# Nanobody designs against a DUF4387 protein

The target is a DUF4387 domain-containing protein from the Terrabacteria group.

Target sequence: MNTIEQTVKYIRSKNAGPFWLTIDAFCNSAEDTRKVADAFEREREFIAHTYKVKPEDILVFCLNDIQVAKVSFPRVPIEGSRDERDMHGGQQYVSLLDILC

Starting nanobody, numbered sequentially along the chain: QVQLQESGGGSVQAGGSLKLSCAASGRIRRVHSIGWFRQAPGQDREFVATIFLSGLTNYADSVKGRFTISRDNAKNTGYLQMNSLKPEDTAVYYCAATVTLEDDPYELHFYWGQGTQVTVSS

Co-folded model of the target and the binder:
Amino acid sequence: MNTIEQTVKYIRSKNAGPFWLTIDAFCNSAEDTRKVADAFEREREFIAHTYKVKPEDILVFCLNDIQVAKVSFPRVPIEGSRDERDMHGGQQYVSLLDILC
Amino acid sequence: QVQLQESGGGSVQAGGSLKLSCAASGRIRRVHSIGWFRQAPGQDREFVATIFLSGLTNYADSVKGRFTISRDNAKNTGYLQMNSLKPEDTAVYYCAATVTLEDDPYELHFYWGQGTQVTVSS
């Protein structure tokens, strides 16, 4: 089994409106896309714990046509310095990189 | 496209109550969250409250204990019960909804309402 980091071509985090975060994993094949999406689904409870959300609010999408696996979940608004928010927002996907797929 | 029908704004005296509603309509597969922001003149838009499909809620510290957000999933509608209102709560309140669409179920879509005025006089 490889980690998500070893499997994907590219991975990013982006805001999805004011209350959601999406992590896009761009893959090299439809097979790898399915493996990553299945890993997101298998690790739903881990993801829920990591990001402090309910498992029912995690959305997993597998877009084979464009070879993207997506996971989306609530983002709690952060009351803090702009610097702290920028650091966390830019690397929210890092906690998922070691997931085995 | 999605439309958010907002209602419930108006003027009240300090200590009073108002209940805002936000009903999402259109070709919606699922409403995943409904929330409110508010904006007073000359200030940035400020987070107020949100509720997710699971029932998980978040509130700004300034409204905790006074405001309660809820949703009716059968109606794709959110409600913001605002009690013990203060003049500082005076603002335009904007509903915000995040949905998946029937024609595009693999992407989150975000919509703002047009806003409703809440005025609290001392």
């Amino acid at each position: 089994m490889n980690t998500i980091e070893q499997t994907v071509k590219y991975i990013r985090s982006k805001n999805a409106g004011p209350f959601w975060l999406t992590i896009d994993a761009f893959c090299n094949s439809a097979e790898d896309t399915r493996k990553v999406a299945d890993a997101f689904e298998r690790e739903r409870e881990f993801i829920a714990h990591t990001y402090k959300v309910k498992p029912e609010d995690i959305l997993v999408f597998c877009l084979n046509d464009i070879q993207v696996a997506k996971v989306s979940f609530p983002r709690v608004p952060i009351e803090g310095s702009r610097d702290e928010r920028d650091m966390h927002g830019g690397q929210q996907y890092v906690s998922l990189l070691d997931i085995l797929c | 496209q999605v439309q958010l029908q907002e209602s419930g704004g108006g003027s009240v005296q300090a200590g009073g109550s108002l209940k805002l509603s936000c009903a999402a309509s259109g070709r919606i597969r699922r409403v995943h969250s409904i929330g409110w922001f508010r904006q007073a003149p000359g200030q940035d838009r400020e987070f107020v409250a949100t509720i997710f499909l699971s029932g998980l809620t978040n509130y700004a510290d300034s409204v905790k204990g006074r405001f309660t957000i809820s949703r009716d999933n059968a109606k794709n509608t959110g409600y913001l019960q605002m009690n013990s209102l203060k003049p500082e709560d005076t603002a335009v309140y904007y509903c915000a909804a995040t949905v998946t669409l029937e024609d595009d179920p693999y992407e989150l879509h975000f919509y703002w309402g047009q806003g409703t005025q809440v005025t609290v006089s001392s």

All structures and binding effects here are computed, so however plausible they seem, they are predictions rather than measurements.

## F52Y+F110D

With F52Y+F110D, computed binding stays about level, and the starting nanobody remains the parent sequence. In CDR2, tyrosine keeps the phenylalanine's contacts with target F19, W20 and P74 and adds a hydrogen bond to the F19 backbone. In CDR3, aspartate trades packing against target G17 and P18 for a hydrogen bond to the G17 backbone. The effects may cancel, or both may be small.

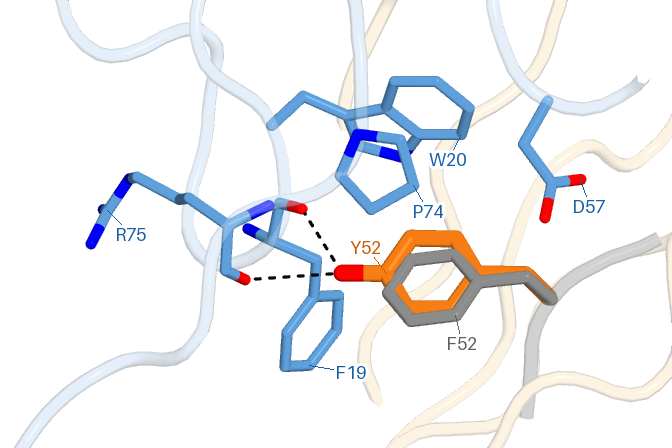
F52Y near target F19, W20 and P74, with the old side chain gray, the new one orange and target residues blue. Throughout, dashed lines are the polar contacts of just the one model drawn; the text goes by what most predictions agree on, which may be fewer bonds.

## H32Y+S33A+N58Y

H32Y+S33A+N58Y comes out behind in the prediction and is dropped. In CDR1, Y32 touches target W20 and L59 just as histidine does, while A33 gives up serine's hydrogen bond to W20. In CDR2, Y58 adds target I78 to the existing V76 contact, but binder S54 loses target K54. No single change can be blamed.

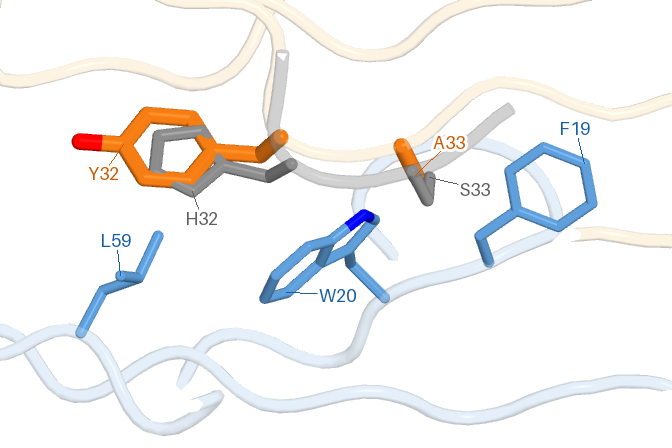
H32Y and S33A beside target F19, W20 and L59.

## S33A+F52Y+F110D

S33A+F52Y+F110D gives a predicted gain and becomes the parent sequence. A33 nestles against target F19 and W20, and binder T98 replaces serine as W20's hydrogen-bond partner. Y52 again bonds to the F19 backbone, and D110 touches target P18.

Only S33A separates this design from the first, so alanine helps in this background. Its methyl group plausibly suits the aromatic surface, provided another residue supplies the hydrogen bond.

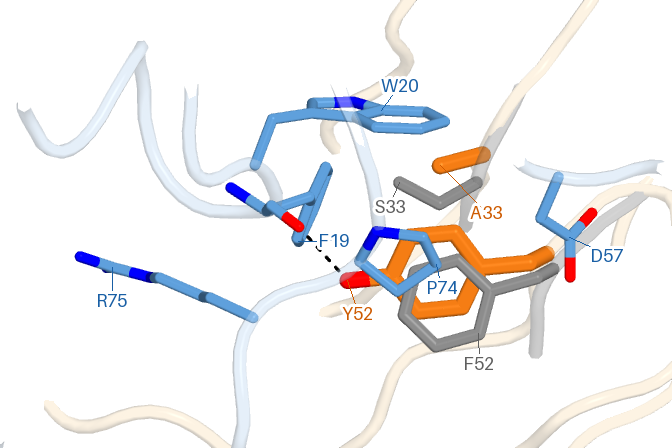
F52Y and S33A with target F19, W20 and P74.

## N58Y

N58Y alone is expected to enhance affinity, and it joins the parent sequence. Asparagine touches target P77, whereas tyrosine lies against R75 and V76, probably covering more of that loop with its broad ring. The same change appeared in an earlier losing design, so a combination can hide a useful substitution.

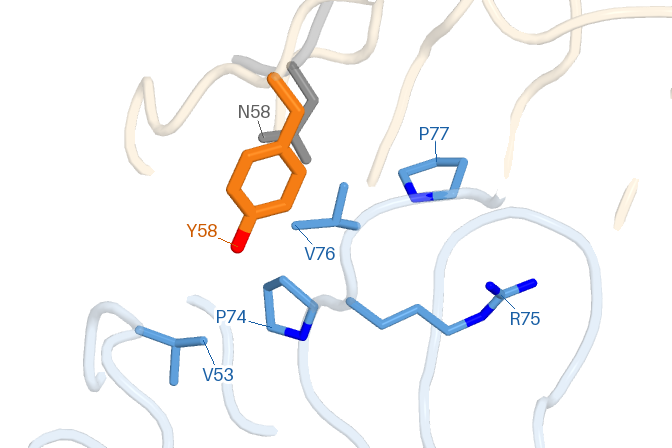
N58Y beside target R75, V76 and P77.

## H32Y+L53R+D110F

Under H32Y+L53R+D110F, computed binding goes down sharply, and the parent sequence stands. Y32 keeps target W20 and L59. In CDR2, R53 only grazes target D57, as leucine does, and forms no salt bridge. F110 spreads over target G17, P18 and F19, yet binder Y52, Y58 and L108 lose target D57, R75 and F61, respectively. Extra packing in one place may come at the expense of fit elsewhere.

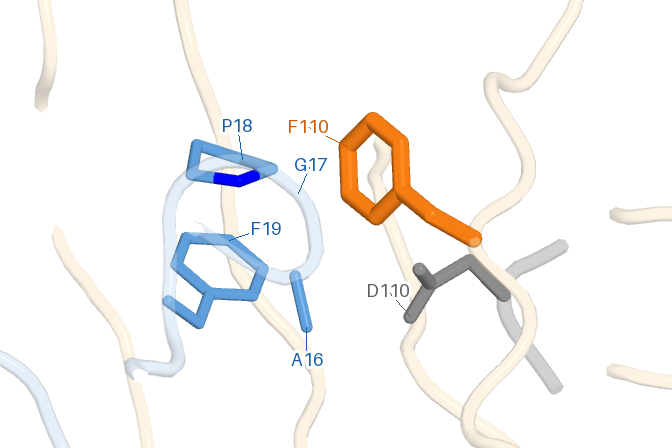
D110F next to target G17, P18 and F19.

## T98S+Y106D

With T98S+Y106D in CDR3, the modelled interface improves, and both changes are carried forward. Serine preserves threonine's hydrogen bond to target W20 and now also touches F19. D106 largely withdraws from target L63, where the tyrosine rests, and binder L53 gains a backbone hydrogen bond to target D57. A smaller residue at 98 may let the nanobody settle better, but neither change is tested alone.

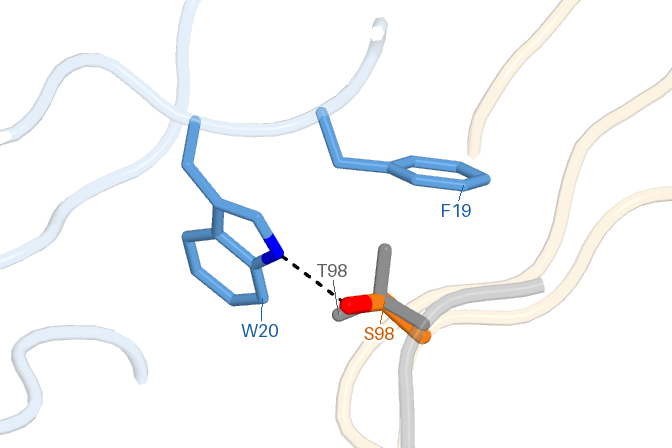
T98S with target F19 and W20.

## Y52I+L53S+L56F

The CDR2 changes Y52I+L53S+L56F bring a large predicted loss and are discarded. Isoleucine still reaches target D57 and P74 but loses F19 and W20, including the hydrogen bond. F56 meets target K54 instead of V53 and P74, and binder residues 53 and 54 lose their backbone bonds to D57. The loop appears to loosen on both its aromatic and its polar partners.

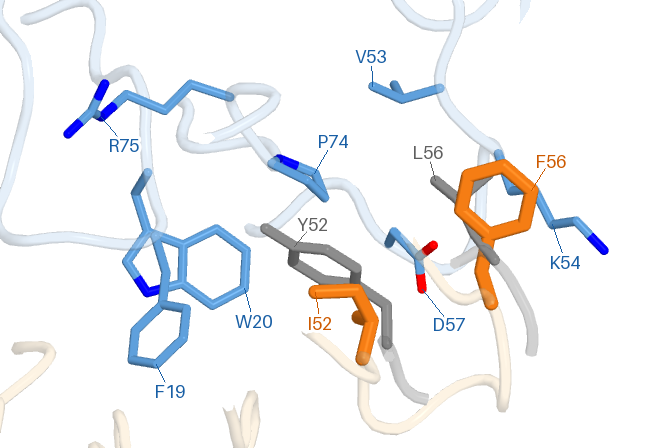
Y52I and L56F among target F19, W20, K54, D57 and P74.

## L108M

L108M makes no appreciable difference to predicted binding, so the parent sequence keeps leucine. Both side chains reach from CDR3 to target W20, L59 and F61. This greasy patch seems to accept either a branched or an unbranched hydrophobic residue of this size.

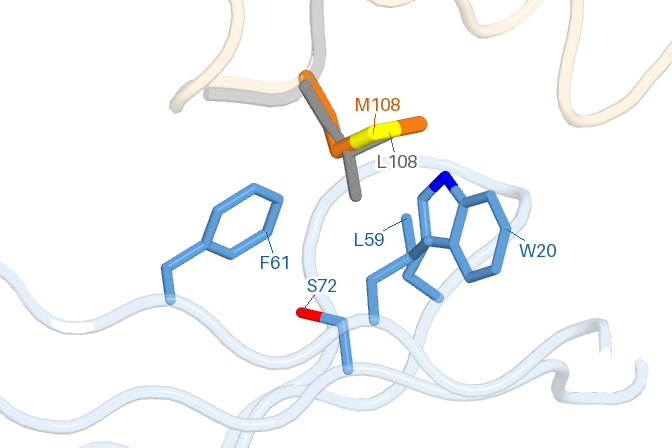
L108M against target W20, L59 and F61.

## H32Y+S98D

H32Y+S98D falls far behind in the prediction and is set aside. Y32 retains target W20 and L59, and D98 hydrogen-bonds to both W20 and the target F19 backbone. However, binder L53 loses its bond to target D57, and S54 leaves target K54. Burying a carboxylate beside aromatic rings may cost more than its bonds repay. Y32 could also contribute, since every design containing it has lost.

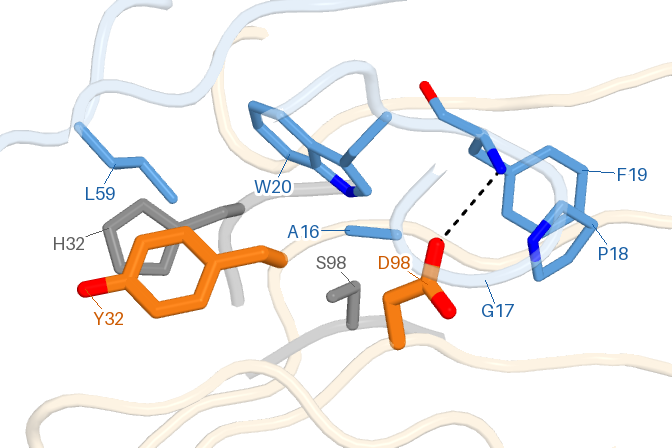
S98D and H32Y near target F19, W20 and L59.

## G35R+Y52D

For G35R+Y52D, computed binding drops steeply, and the parent sequence is retained. The complex cannot be modelled reliably, so the new contacts are unknown. In the parent, G35 of CDR1 sits at the edge of target F19, and Y52 covers F19 and W20. Arginine may crowd that space, while aspartate removes the ring and could put a negative charge near target D57.

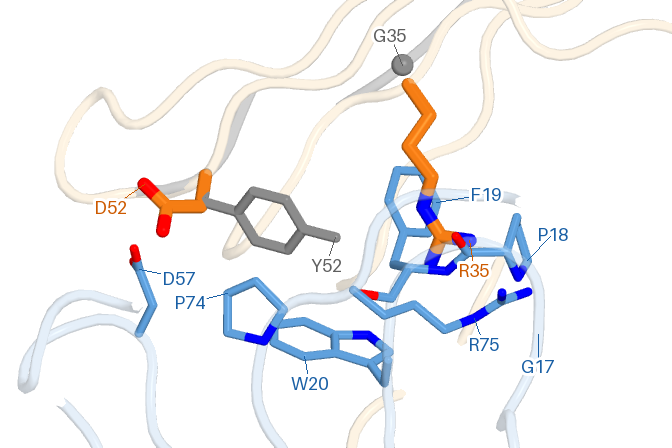
Y52D and G35R laid onto the earlier design's pose, near target F19, W20 and D57.

## Y52F

Reverting with Y52F leaves predicted affinity essentially unchanged, and tyrosine stays. Phenylalanine cannot hydrogen-bond to the target F19 backbone, but it keeps the packing against F19, W20, D57 and P74. This isolated change suggests that the hydroxyl adds little and that the ring does the work.

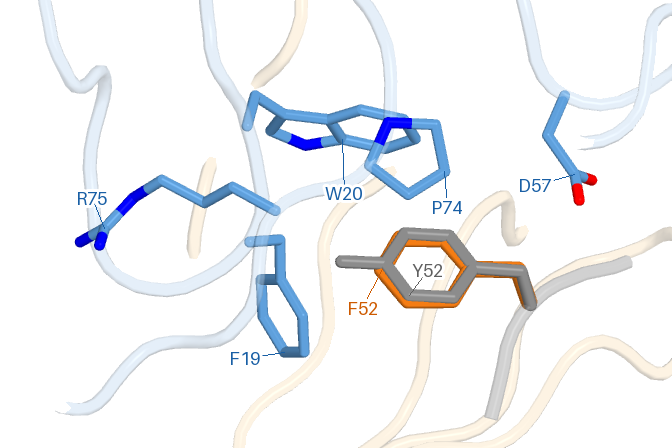
Y52F with target F19, W20, D57 and P74.

## S54E+Y58D

With S54E+Y58D, the modelled interface deteriorates badly, and neither change is kept. S54 in CDR2 touches target K54 and hydrogen-bonds to D57, including through the backbone. Glutamate gives all this up and lies against target E56. D58 abandons target P74 and R75 and merely brushes V76 and P77. Likely costs are repulsion from the acidic E56 and D57 and the loss of tyrosine's broad surface.

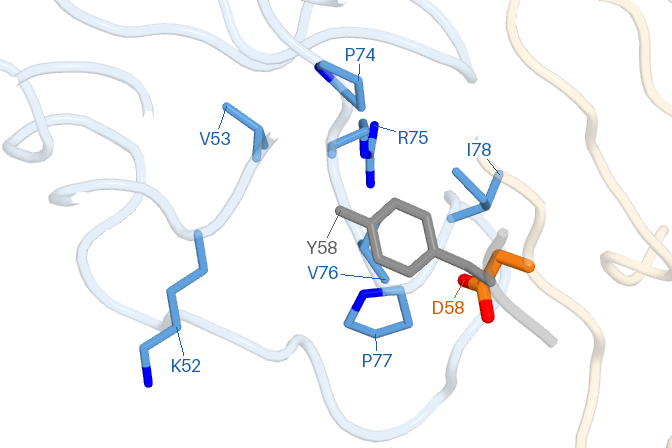
Y58D beside target P74, R75, V76 and P77.

## Y52V+A96P+D110E

Y52V+A96P+D110E is expected to reduce affinity, so the parent sequence holds. Valine retains target D57 and P74 but lets go of F19 and W20. In CDR3, P96 touches F19 as alanine does, and E110 makes firmer contact with target P18. Binder L56 shifts from target V53 and P74 to K54. The missing ring is a plausible cause, though it is not isolated.

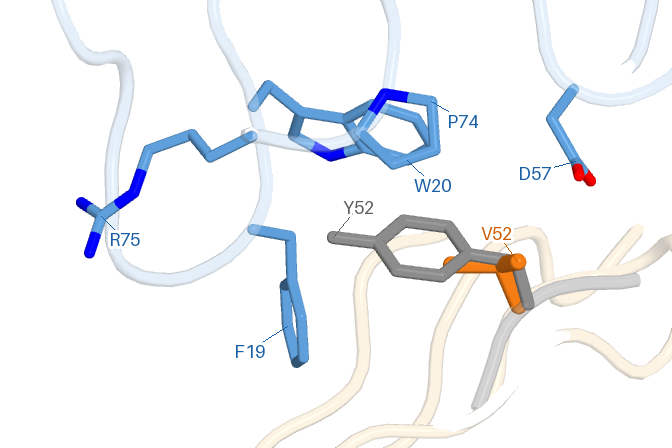
Y52V near target F19, W20, D57 and P74.

## A33V+Y52I

A33V+Y52I produces a large predicted loss and goes no further. V33 adds target W20 to alanine's F19 contact, while I52 again misses both rings. The backbone bonds from binder L53 and S54 to target D57 disappear. Extra bulk at 33 does not appear to replace the ring at 52, and may itself disturb the fit.

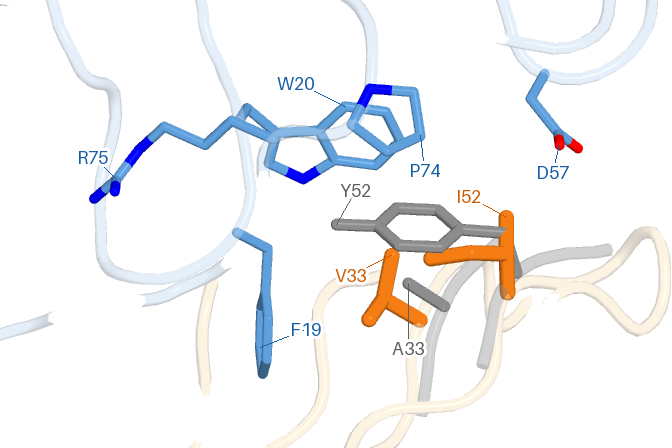
Y52I and A33V by target F19, W20 and P74.

## S54P

S54P alone sends computed binding far down, and serine stays. Proline touches target E56 but loses K54 and the hydrogen bonds to D57, and binder L53 loses its D57 bond too. Proline has neither a hydroxyl nor a backbone NH, and it restricts loop shape. Together with the glutamate design, this suggests that the site needs a small hydrogen-bond donor.

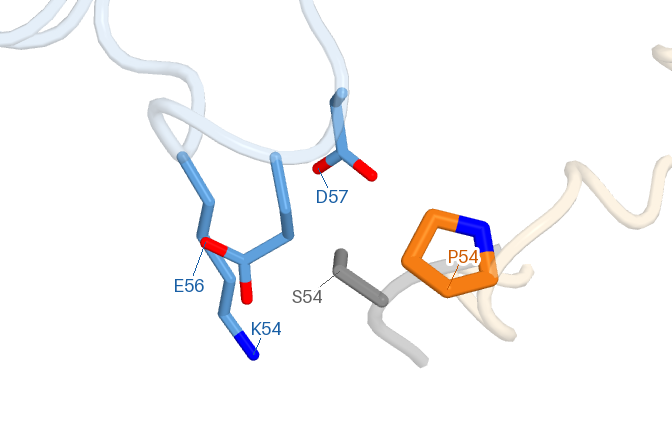
S54P with target K54, E56 and D57.

## H32L+Y52M+P105R

H32L+Y52M+P105R comes out well behind in the prediction and is not adopted. L32 preserves the contacts with target W20 and L59, while M52 keeps W20, D57 and P74 but loses F19. In CDR3, proline only skims target F61, whereas R105 reaches L63 and forms a salt bridge with D65. That peripheral bridge seems unable to offset a weakened CDR2, where L53 also loses its bond to target D57.

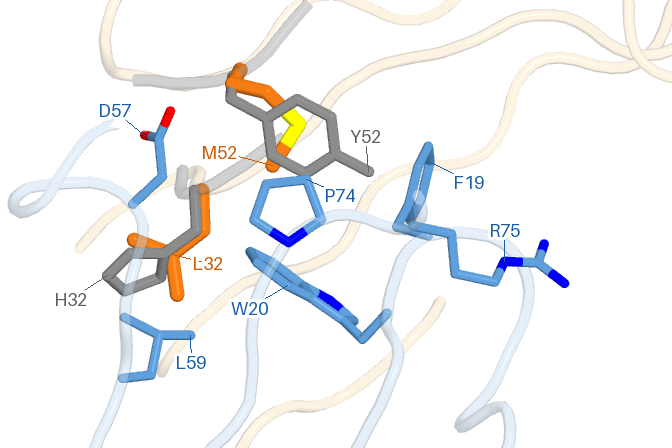
Y52M and H32L near target F19, W20, L59 and P74.

## A97L

With A97L, computed binding holds roughly steady, and the parent sequence is unchanged. Alanine and leucine at this CDR3 position both have only marginal contact with target F19. The added bulk probably points away from the interface.

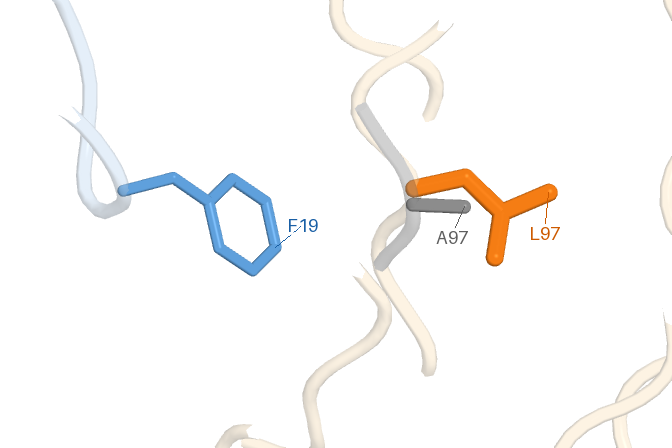
A97L near target F19.

## G35E+S98R

G35E+S98R is expected to reduce affinity greatly and is rejected. R98 bonds to the target A16 backbone and still touches W20, but loses the W20 hydrogen bond and the F19 contact. E35 makes only glancing contact with target P18 and W20. The whole nanobody shifts, and binder A33 and T50 leave F19. Larger, charged side chains probably fit poorly in this close-packed region.

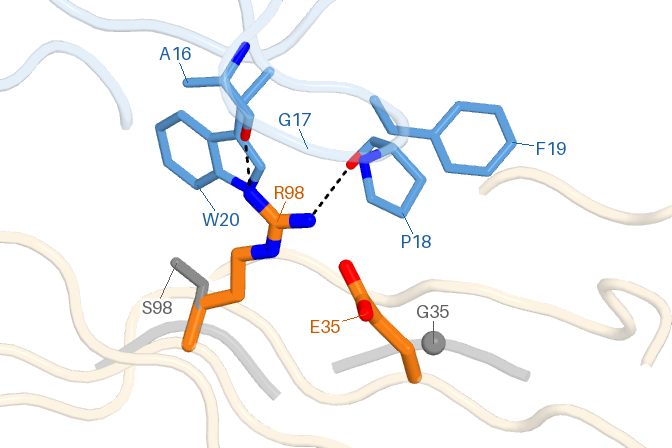
S98R and G35E with target A16, P18, F19 and W20.

## What the predictions favor

The best design overall carries S33A+F52Y+N58Y+T98S+Y106D+F110D. It shows a large predicted gain over the start, and its interface is modelled with confidence.

Final sequence: QVQLQESGGGSVQAGGSLKLSCAASGRIRRVHAIGWFRQAPGQDREFVATIYLSGLTYYADSVKGRFTISRDNAKNTGYLQMNSLKPEDTAVYYCAASVTLEDDPDELHDYWGQGTQVTVSS

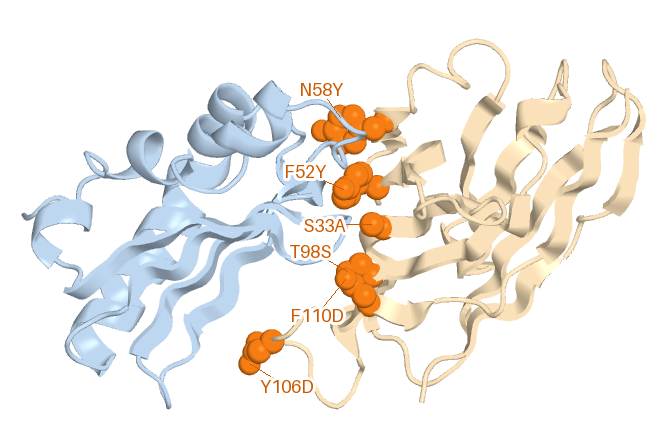
The final complex, with the target pale blue, the binder pale orange and side chains that differ from the start as orange spheres.

The center of the site is target F19 and W20. The predictions favor an aromatic ring at binder position 52, either tyrosine or phenylalanine, spanning these residues and P74. Every design with a nonaromatic residue there loses, although each carries other changes too. Nearby, small binder side chains fare best: alanine at 33, glycine at 35 and serine at 98, whose hydroxyl can bond to W20.

Around this center, the modelled interface favors serine at 54 for hydrogen bonding to target D57, and tyrosine at 58 against the target loop around P74 and R75. Leucine or methionine at 108 suits target W20, L59 and F61. Binder H32 and L56 are best retained on this evidence, and framework F37, F47 and W112 cover target P18 and P77. The aspartates at 106 and 110 make little contact, and their individual value is unresolved.

The predictions argue against proline at 54, against removing the ring at 52, and, less directly, against charged residues at 35, 54, 58 or 98. New hydrogen bonds or salt bridges appear to be a poor trade when they come with a looser hold on target F19, W20 or D57.